The target was the DUF5629 domain-containing protein from Pseudomonas saxonica.

Target sequence: MSESNQTLRATLETSDMVVIDGLYAFDFSMDEKGLFIIAMEGRVEKRWNFTAAQIEAAVFNDQLQSWLLNGDAGEHRLVCSNAFTGNNNDEESEVADEA

Starting nanobody, numbered sequentially along the chain: QVQLVESGGGLVQPGGSLRLSCAASGFSFSNFPMNWYRQVPGQGLEWVTSISTKGKIFYADSVKGRFTVSRDNPKSTVSLQMNSLKPEDTGVYYCMAYDRAQRELFHWGQGTQVTVSS

Structure prediction before any mutation:
């Protein structure tokens, strides 16, 4: 009935890719305890864990089009991406002539 | 005895194409999302694309529209068709599998070199 994508938790539940601090995660997972993210920085595997409280405190920054998430080691920027499941073009030309 | 073996790399001119393949064995391939990464000189390891167990696909912005990933679960292979190649695509391309259930890196392949140069 009511689905919301306005919280980080809701956004992550429908996301297939996360970029943290400019690093593309090769995995992330979330449960009631928190959020786990893993990415490569250079040749070093990096791991992040955020508590449920930290996830709930995250705020979306409209100018940066990303979530700001405070962890134990400071602030992080998350970009969440959804799977591509529809039109391949922004300009599907459902009548490009109209535009 | 888990193995991921990449192939298909080589030297190609700008604007050219290459098709990479990754053959997997020793695990239940259909249960793992598969990933392509590349080691770019001077920029470190960079995510290129991922394909989920159900075939959902994601591309880095730098390759979107030029690269196409696919998987063949019966053959335990993942492929990367690379078109309109640019010098900045030069690097070692790695296939990677990750065990989400155990939150552990499962396996990297050994990599295949792609060099885009005139």
């Amino acid at each position: 009935m009511s689905e919301s994508n306005q919280t980080l938790r809701a956004t992550l539940e429908t996301s297939d890719m996360v970029v943290i601090d400019g690093l593309y995660a090769f995995d992330f997972s979330m449960d009631e305890k928190g959020l786990f993210i893993i990415a490569m920085e250079g040749r070093v595997e990096k791991r992040w864990n955020f508590t449920a409280a930290q996830i709930e405190a995250a705020v979306f920054n409209d100018q940066l089009q990303s979530w700001l998430l405070n962890g134990d080691a400071g602030e992080h920027r998350l970009v969440c991406s959804n799977a591509f499941t529809g039109n391949n073009n922004d300009e599907e030309s459902e009548v490009a002539d109209e535009a | 005895q888990v193995q991921l073996v990449e192939s298909g790399g080589g030297l190609v001119q700008p604007g050219g194409s290459l098709r990479l393949s990754c053959a997997a064995s020793g695990f239940s391939f259909s249960n793992f999302p598969m990933n392509w990464y590349r080691q770019v000189p001077g920029q470190g390891l960079e995510w290129v694309t991922s394909i989920s167990t159900k075939g959902k696909i994601f591309y880095a912005d730098s390759v979107k529209g030029r690269f196409t990933v696919s998987r063949d679960n019966p053959k335990s292979t993942v492929s990367l068709q690379m078109n309109s190649l640019k010098p900045e695509d030069t690097g070692v391309y790695y296939c990677m599998a990750y065990d989400r259930a155990q939150r552990e890196l499962f396996h990297w392949g050994q990599g295949t070199q792609v060099t885009v140069s005139s």

All structures and changes in binding were computational predictions, and none was confirmed by measurement.

Trial 1 combined Y98R and R100N in the nanobody's CDR3. Y98 had rested against target F26, D27 and I38, and R100 had formed a salt bridge with D27. Predicted affinity fell relative to the starting design, which remained the template. The variant could not be placed reliably on the target, possibly because it lacked the aromatic ring, the salt bridge or both.

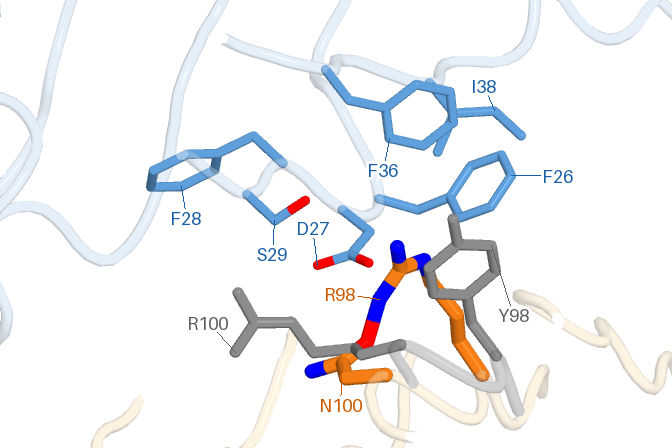
Y98R and R100N near target F26, D27 and I38, with old side chains gray, new ones orange and target residues blue. In every panel, a dashed line is a polar contact in that particular model; only those that persist from model to model count as bonds in the text.

Trial 2 introduced K56P in CDR2, where the lysine had contacted target A83. Predicted recognition was poorer than in the template. No dependable binding mode emerged, and proline's restricted backbone may have suited this segment badly.

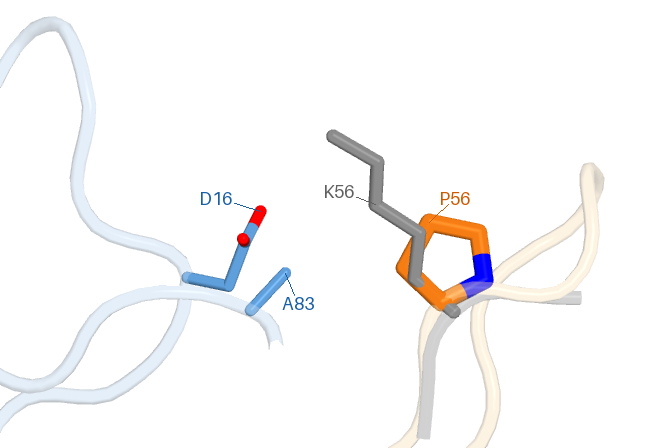
K56P near target D16 and A83.

Trial 3 tested R103W in CDR3. The arginine had hydrogen-bonded to target S29, lain against F36 and made a backbone hydrogen bond with R47. The computed direction of binding was downward, and the complex was poorly defined. A rigid indole probably could not reproduce arginine's flexible reach and polar tip.

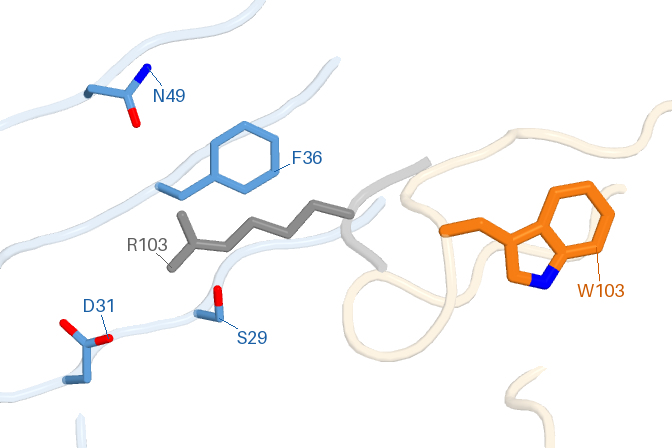
R103W near target S29 and F36.

Trial 4 paired I57G in CDR2 with Y98R. I57 had only grazed target F84, while Y98 had contacted F26, D27 and I38. The model suggested that the pair hindered recognition, and it found no reliable orientation. A charged group at a largely nonpolar patch, or a looser CDR2 backbone, could have been responsible.

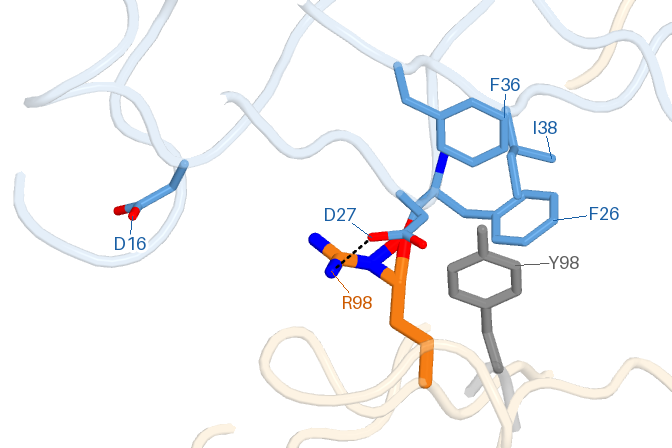
Y98R near target F26, D27 and I38.

Trial 5 combined F58G in CDR2 with R100Y. F58 had leaned on target D16 and A83, and R100 had paired with D27. The predicted interaction was weakened, and the binder's position became uncertain. Loss of either the side chain at 58 or the charge at 100 was a plausible cause.

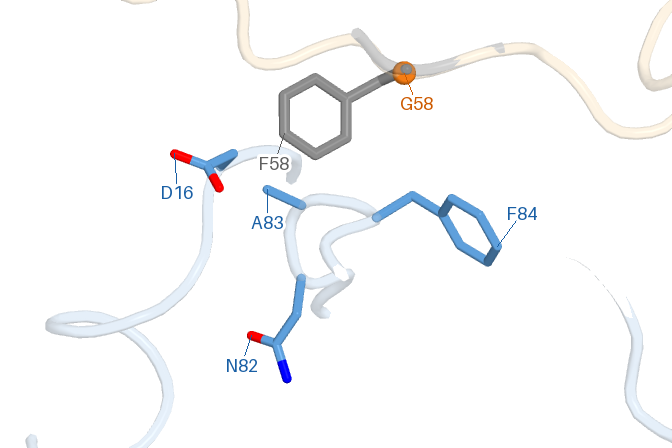
F58G near target D16 and A83.

Trial 6 introduced K56L and F58K, replacing residues that both touched target A83, with F58 also reaching D16. The variant was predicted to underperform the template. No credible complex was obtained, so any attraction between the new lysine and D16 evidently did not compensate.

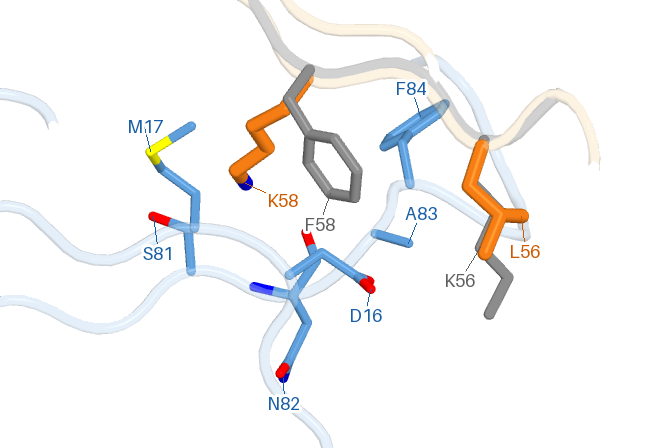
K56L and F58K near target D16, M17 and A83.

Trial 7 tested Y98H alone, at the tyrosine contacting target F26, D27 and I38. Computed affinity fell, and the binding mode was unresolved. The smaller, more polar imidazole presumably covered this patch less well.

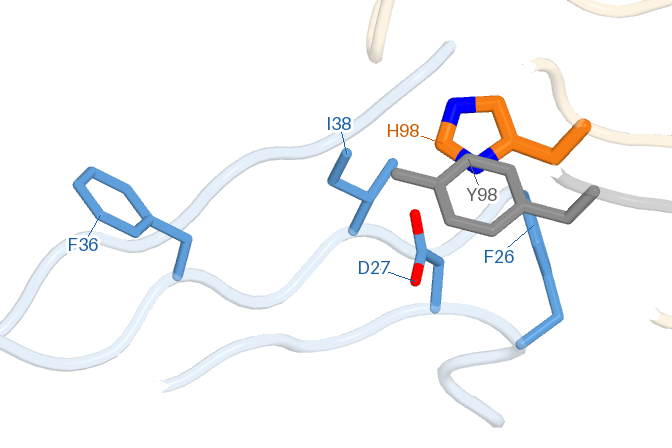
Y98H near target F26, D27 and I38.

Trial 8 combined Y98D, at the same site, with L105I in CDR3, where leucine had contacted target E45. Modelled recognition was poorer than in the template, with no trustworthy placement. Aspartate may have been repelled by target D27, although L105I could also have contributed.

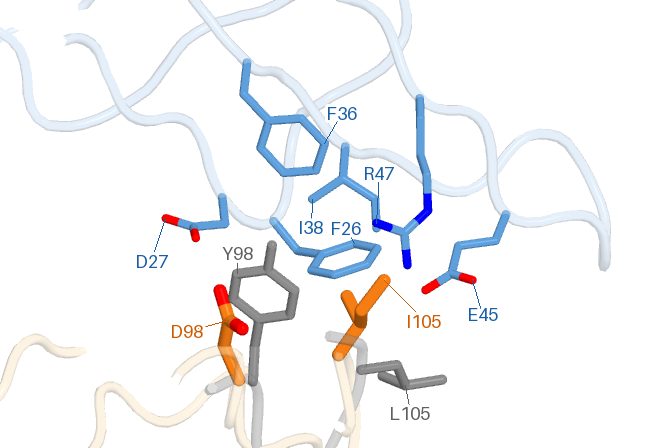
Y98D and L105I near target F26, D27, I38 and E45.

Trial 9 paired M34I in CDR1 with F58N. M34 had made no consistent target contact, whereas F58 had touched D16 and A83. Predicted binding moved upward, and the variant became the template. The binder shifted, with N58 contacting target M17 and A83 and I34 still making no lasting contact. The smaller asparagine may have allowed a better fit, but an indirect effect of I34 could not be excluded.

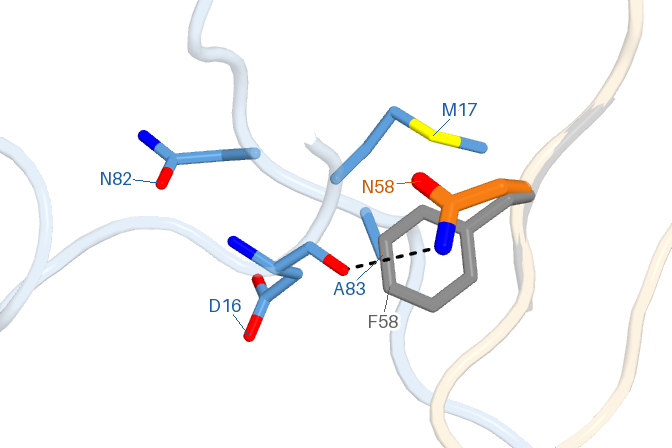
F58N near target D16, M17 and A83.

Trial 10 introduced I57L. In the new template, I57 had shared a main-chain hydrogen bond with target F84 and touched G86. The model suggested enhanced recognition, and the substitution was carried forward. L57 kept the hydrogen bond and settled against F84. The binder shifted again, bringing framework A60 against target Y24 and giving D61 a backbone hydrogen bond to it. Leucine, which branches farther from the backbone, probably fitted better beside F84.

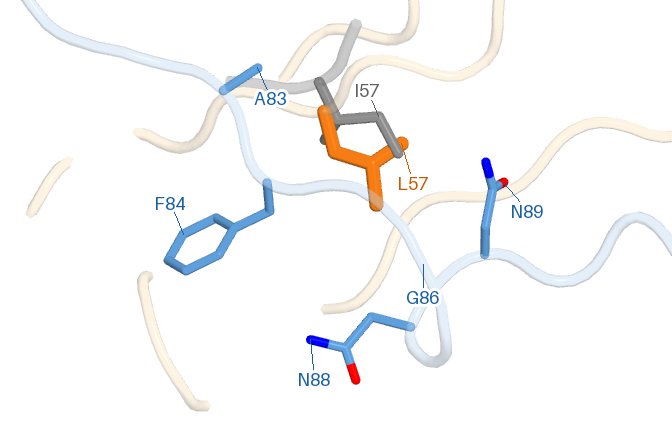
I57L near target A83, F84 and G86.

Trial 11 combined G55D in CDR2 with Q102S in CDR3. G55 had brushed target F84 and T85, and Q102 had lacked a stable contact. The predicted interaction was strengthened, and both substitutions entered the template. D55 formed a main-chain hydrogen bond with target G86, while S102 stayed unengaged. Extended backbone pairing was a likely reason, though neither substitution was tested alone.

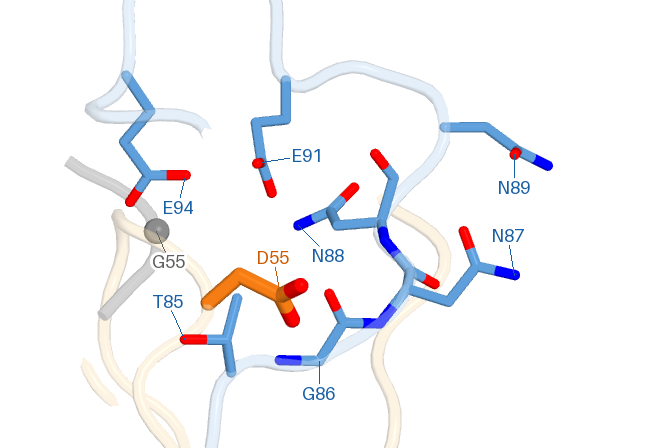
G55D near target T85, G86 and N87.

Trial 12 tested R103N with L105R. R103 had engaged target S29, F36 and R47, and L105 had lightly touched M40 and E45. The variant was predicted to underperform the template by a wide margin. N103 held no persistent contact, and R105 lay near the like-charged target R47. Binder F106 reached target F26 and E45, but Y98 lost a hydrogen bond to D27 and R100 no longer rested against that residue. Both lost anchoring and repulsion may have contributed.

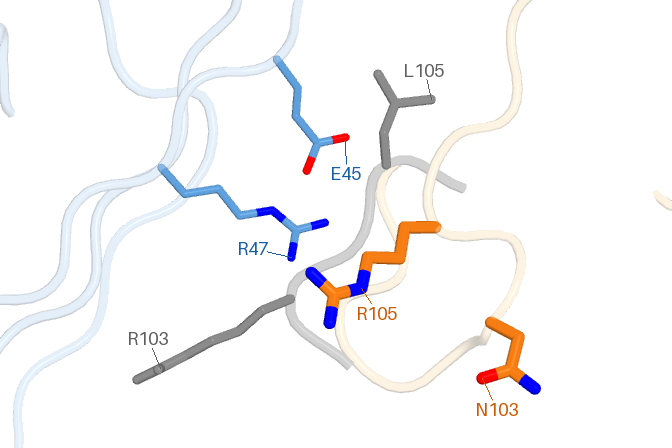
R103N and L105R near target E45 and R47.

Trial 13 paired S50T in CDR2, where serine had skimmed target M17, with R103N, again replacing the contact to S29, F36 and R47. Predicted affinity fell sharply. Neither new residue engaged the target, and the binder moved. Its F106 again met target F26 and E45, while hydrogen bonds from Q39 to target R43 and from Y98 to D27 disappeared. The resemblance to trial 12 suggested that asparagine was too short to anchor CDR3.

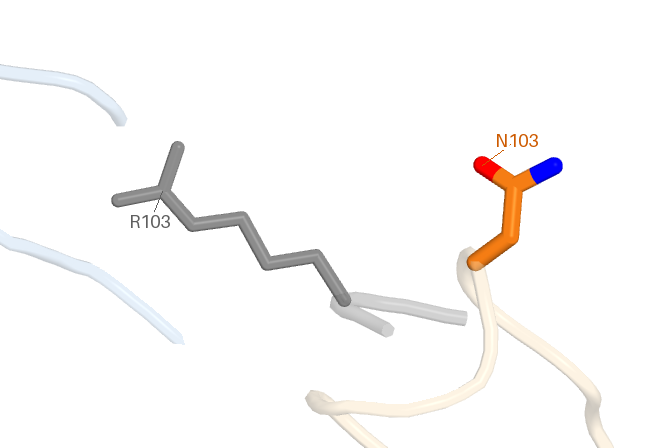
The R103N substitution in close-up.

Trial 14 introduced E104G in CDR3, where glutamate had only marginal contact with target R47. Computed recognition was much poorer than in the template. G104 grazed target E45 and R47, while binder L45 lost contact with target R43 and R100 no longer lay against D27. Glycine may have loosened the loop or removed a favorable charge near R47.

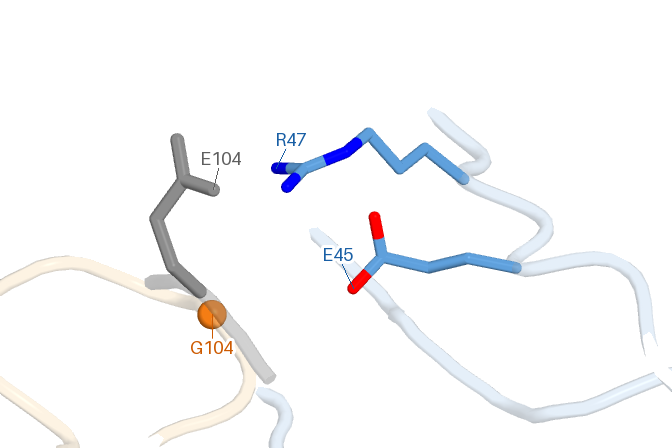
E104G near target E45 and R47.

Trial 15 combined K56R and N58I. Both original residues had touched target A83, and N58 had also touched M17. Predicted binding moved steeply downward. I58 kept its predecessor's contacts, and R56 added a salt bridge with target D16 and a hydrogen bond to T85. However, binder A60 and D61 released target Y24, and L45 released R43. The local gains apparently came at the expense of framework contacts.

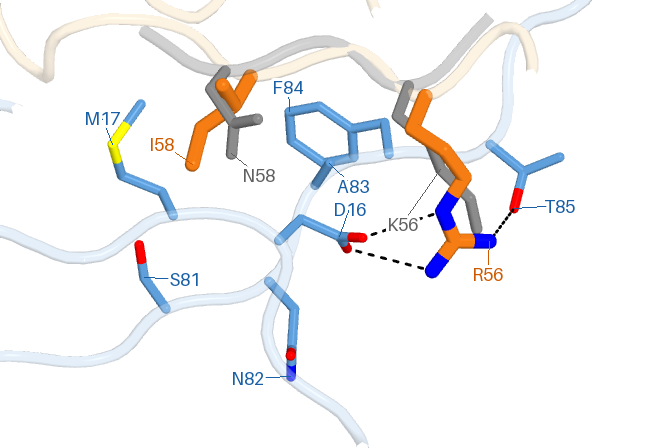
K56R and N58I near target D16, M17, A83 and T85.

Trial 16 paired N58H with Y98H. N58 had contacted target M17 and A83, while Y98 had covered F26, D27 and I38 and hydrogen-bonded to D27. The model suggested severely hindered recognition. H58 added contact with target D16 and a hydrogen bond to Y24, but H98 retained only F26. The binder shifted, making new contacts through S50, K56 and F106 while Y59 left target F84 and A60 and D61 left Y24. Trial 7 suggested that Y98H explained at least part of the decline.

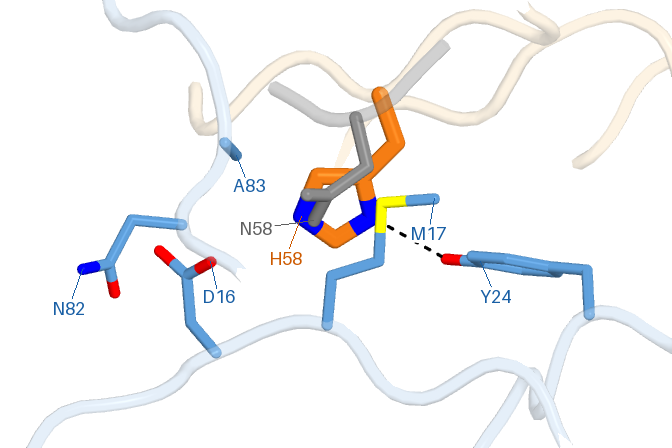
N58H near target D16, M17, Y24 and A83.

Trial 17 tested N35I in CDR1 with T53N in CDR2. N35 had just reached target F26, and T53 had no regular partner. The predicted interaction was greatly weakened. I35 pressed against F26, N53 stayed unengaged, and framework W108 lost contact with target M40. These changes did not readily explain so large an effect.

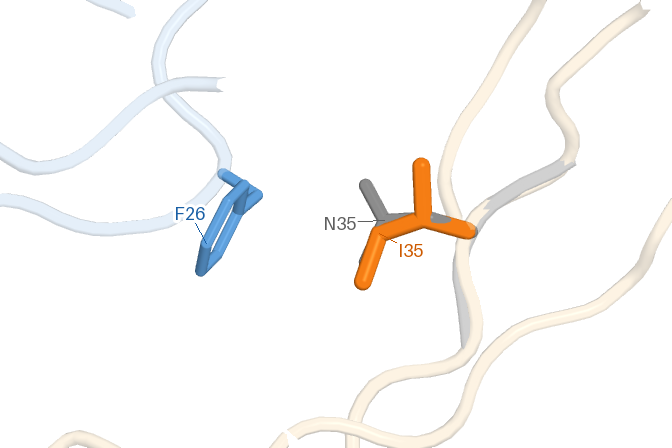
N35I beside target F26.

Trial 18 combined Y59N in CDR2 with R103I. Y59 had lain against target F84, and R103 had engaged S29, F36 and R47. The variant was predicted to fall far short of the template and could not be positioned reliably. Losing the aromatic contact, the arginine anchor or both probably accounted for this.

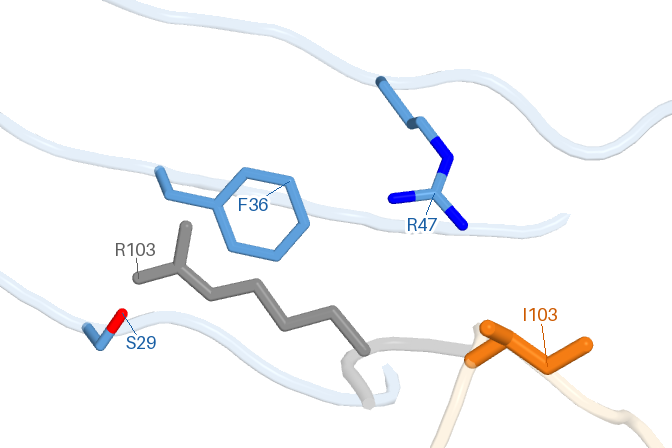
R103I near target S29, F36 and R47.

The best design came from trial 11 and carried M34I, G55D, I57L, F58N and Q102S. It was predicted to bind far better than the starting nanobody, with a confidently modelled interface.

Final sequence: QVQLVESGGGLVQPGGSLRLSCAASGFSFSNFPINWYRQVPGQGLEWVTSISTKDKLNYADSVKGRFTVSRDNPKSTVSLQMNSLKPEDTGVYYCMAYDRASRELFHWGQGTQVTVSS

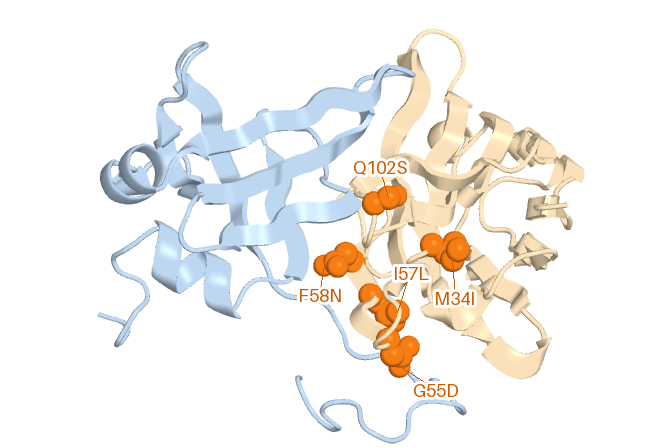
The final complex, with the target pale blue, the binder pale orange and side chains that differ from the start as orange spheres.

Overall, the predictions favored a CDR3 with tyrosine at 98 covering target F26 and I38 and hydrogen-bonding to D27, arginine at 100 pairing with D27, and arginine at 103 reaching S29 and F36. In CDR2, they favored backbone pairing with target F84 and G86, with leucine at 57 and tyrosine at 59 against F84. Aspartate at 55 and the small, polar asparagine at 58 were also preferred, although each arrived with a second substitution. The favored orientation kept binder W47, A60 and D61 on target Y24, Q39 and L45 on R43, and Y37 and W108 on M40.

The predictions argued against replacing binder Y98 or R103, and against proline at 56 or glycine at 104. Less directly, they disfavored removing the charge at 100, adding a positive charge at 105 beside target R47, and gaining local contacts while giving up the framework's hold on the target.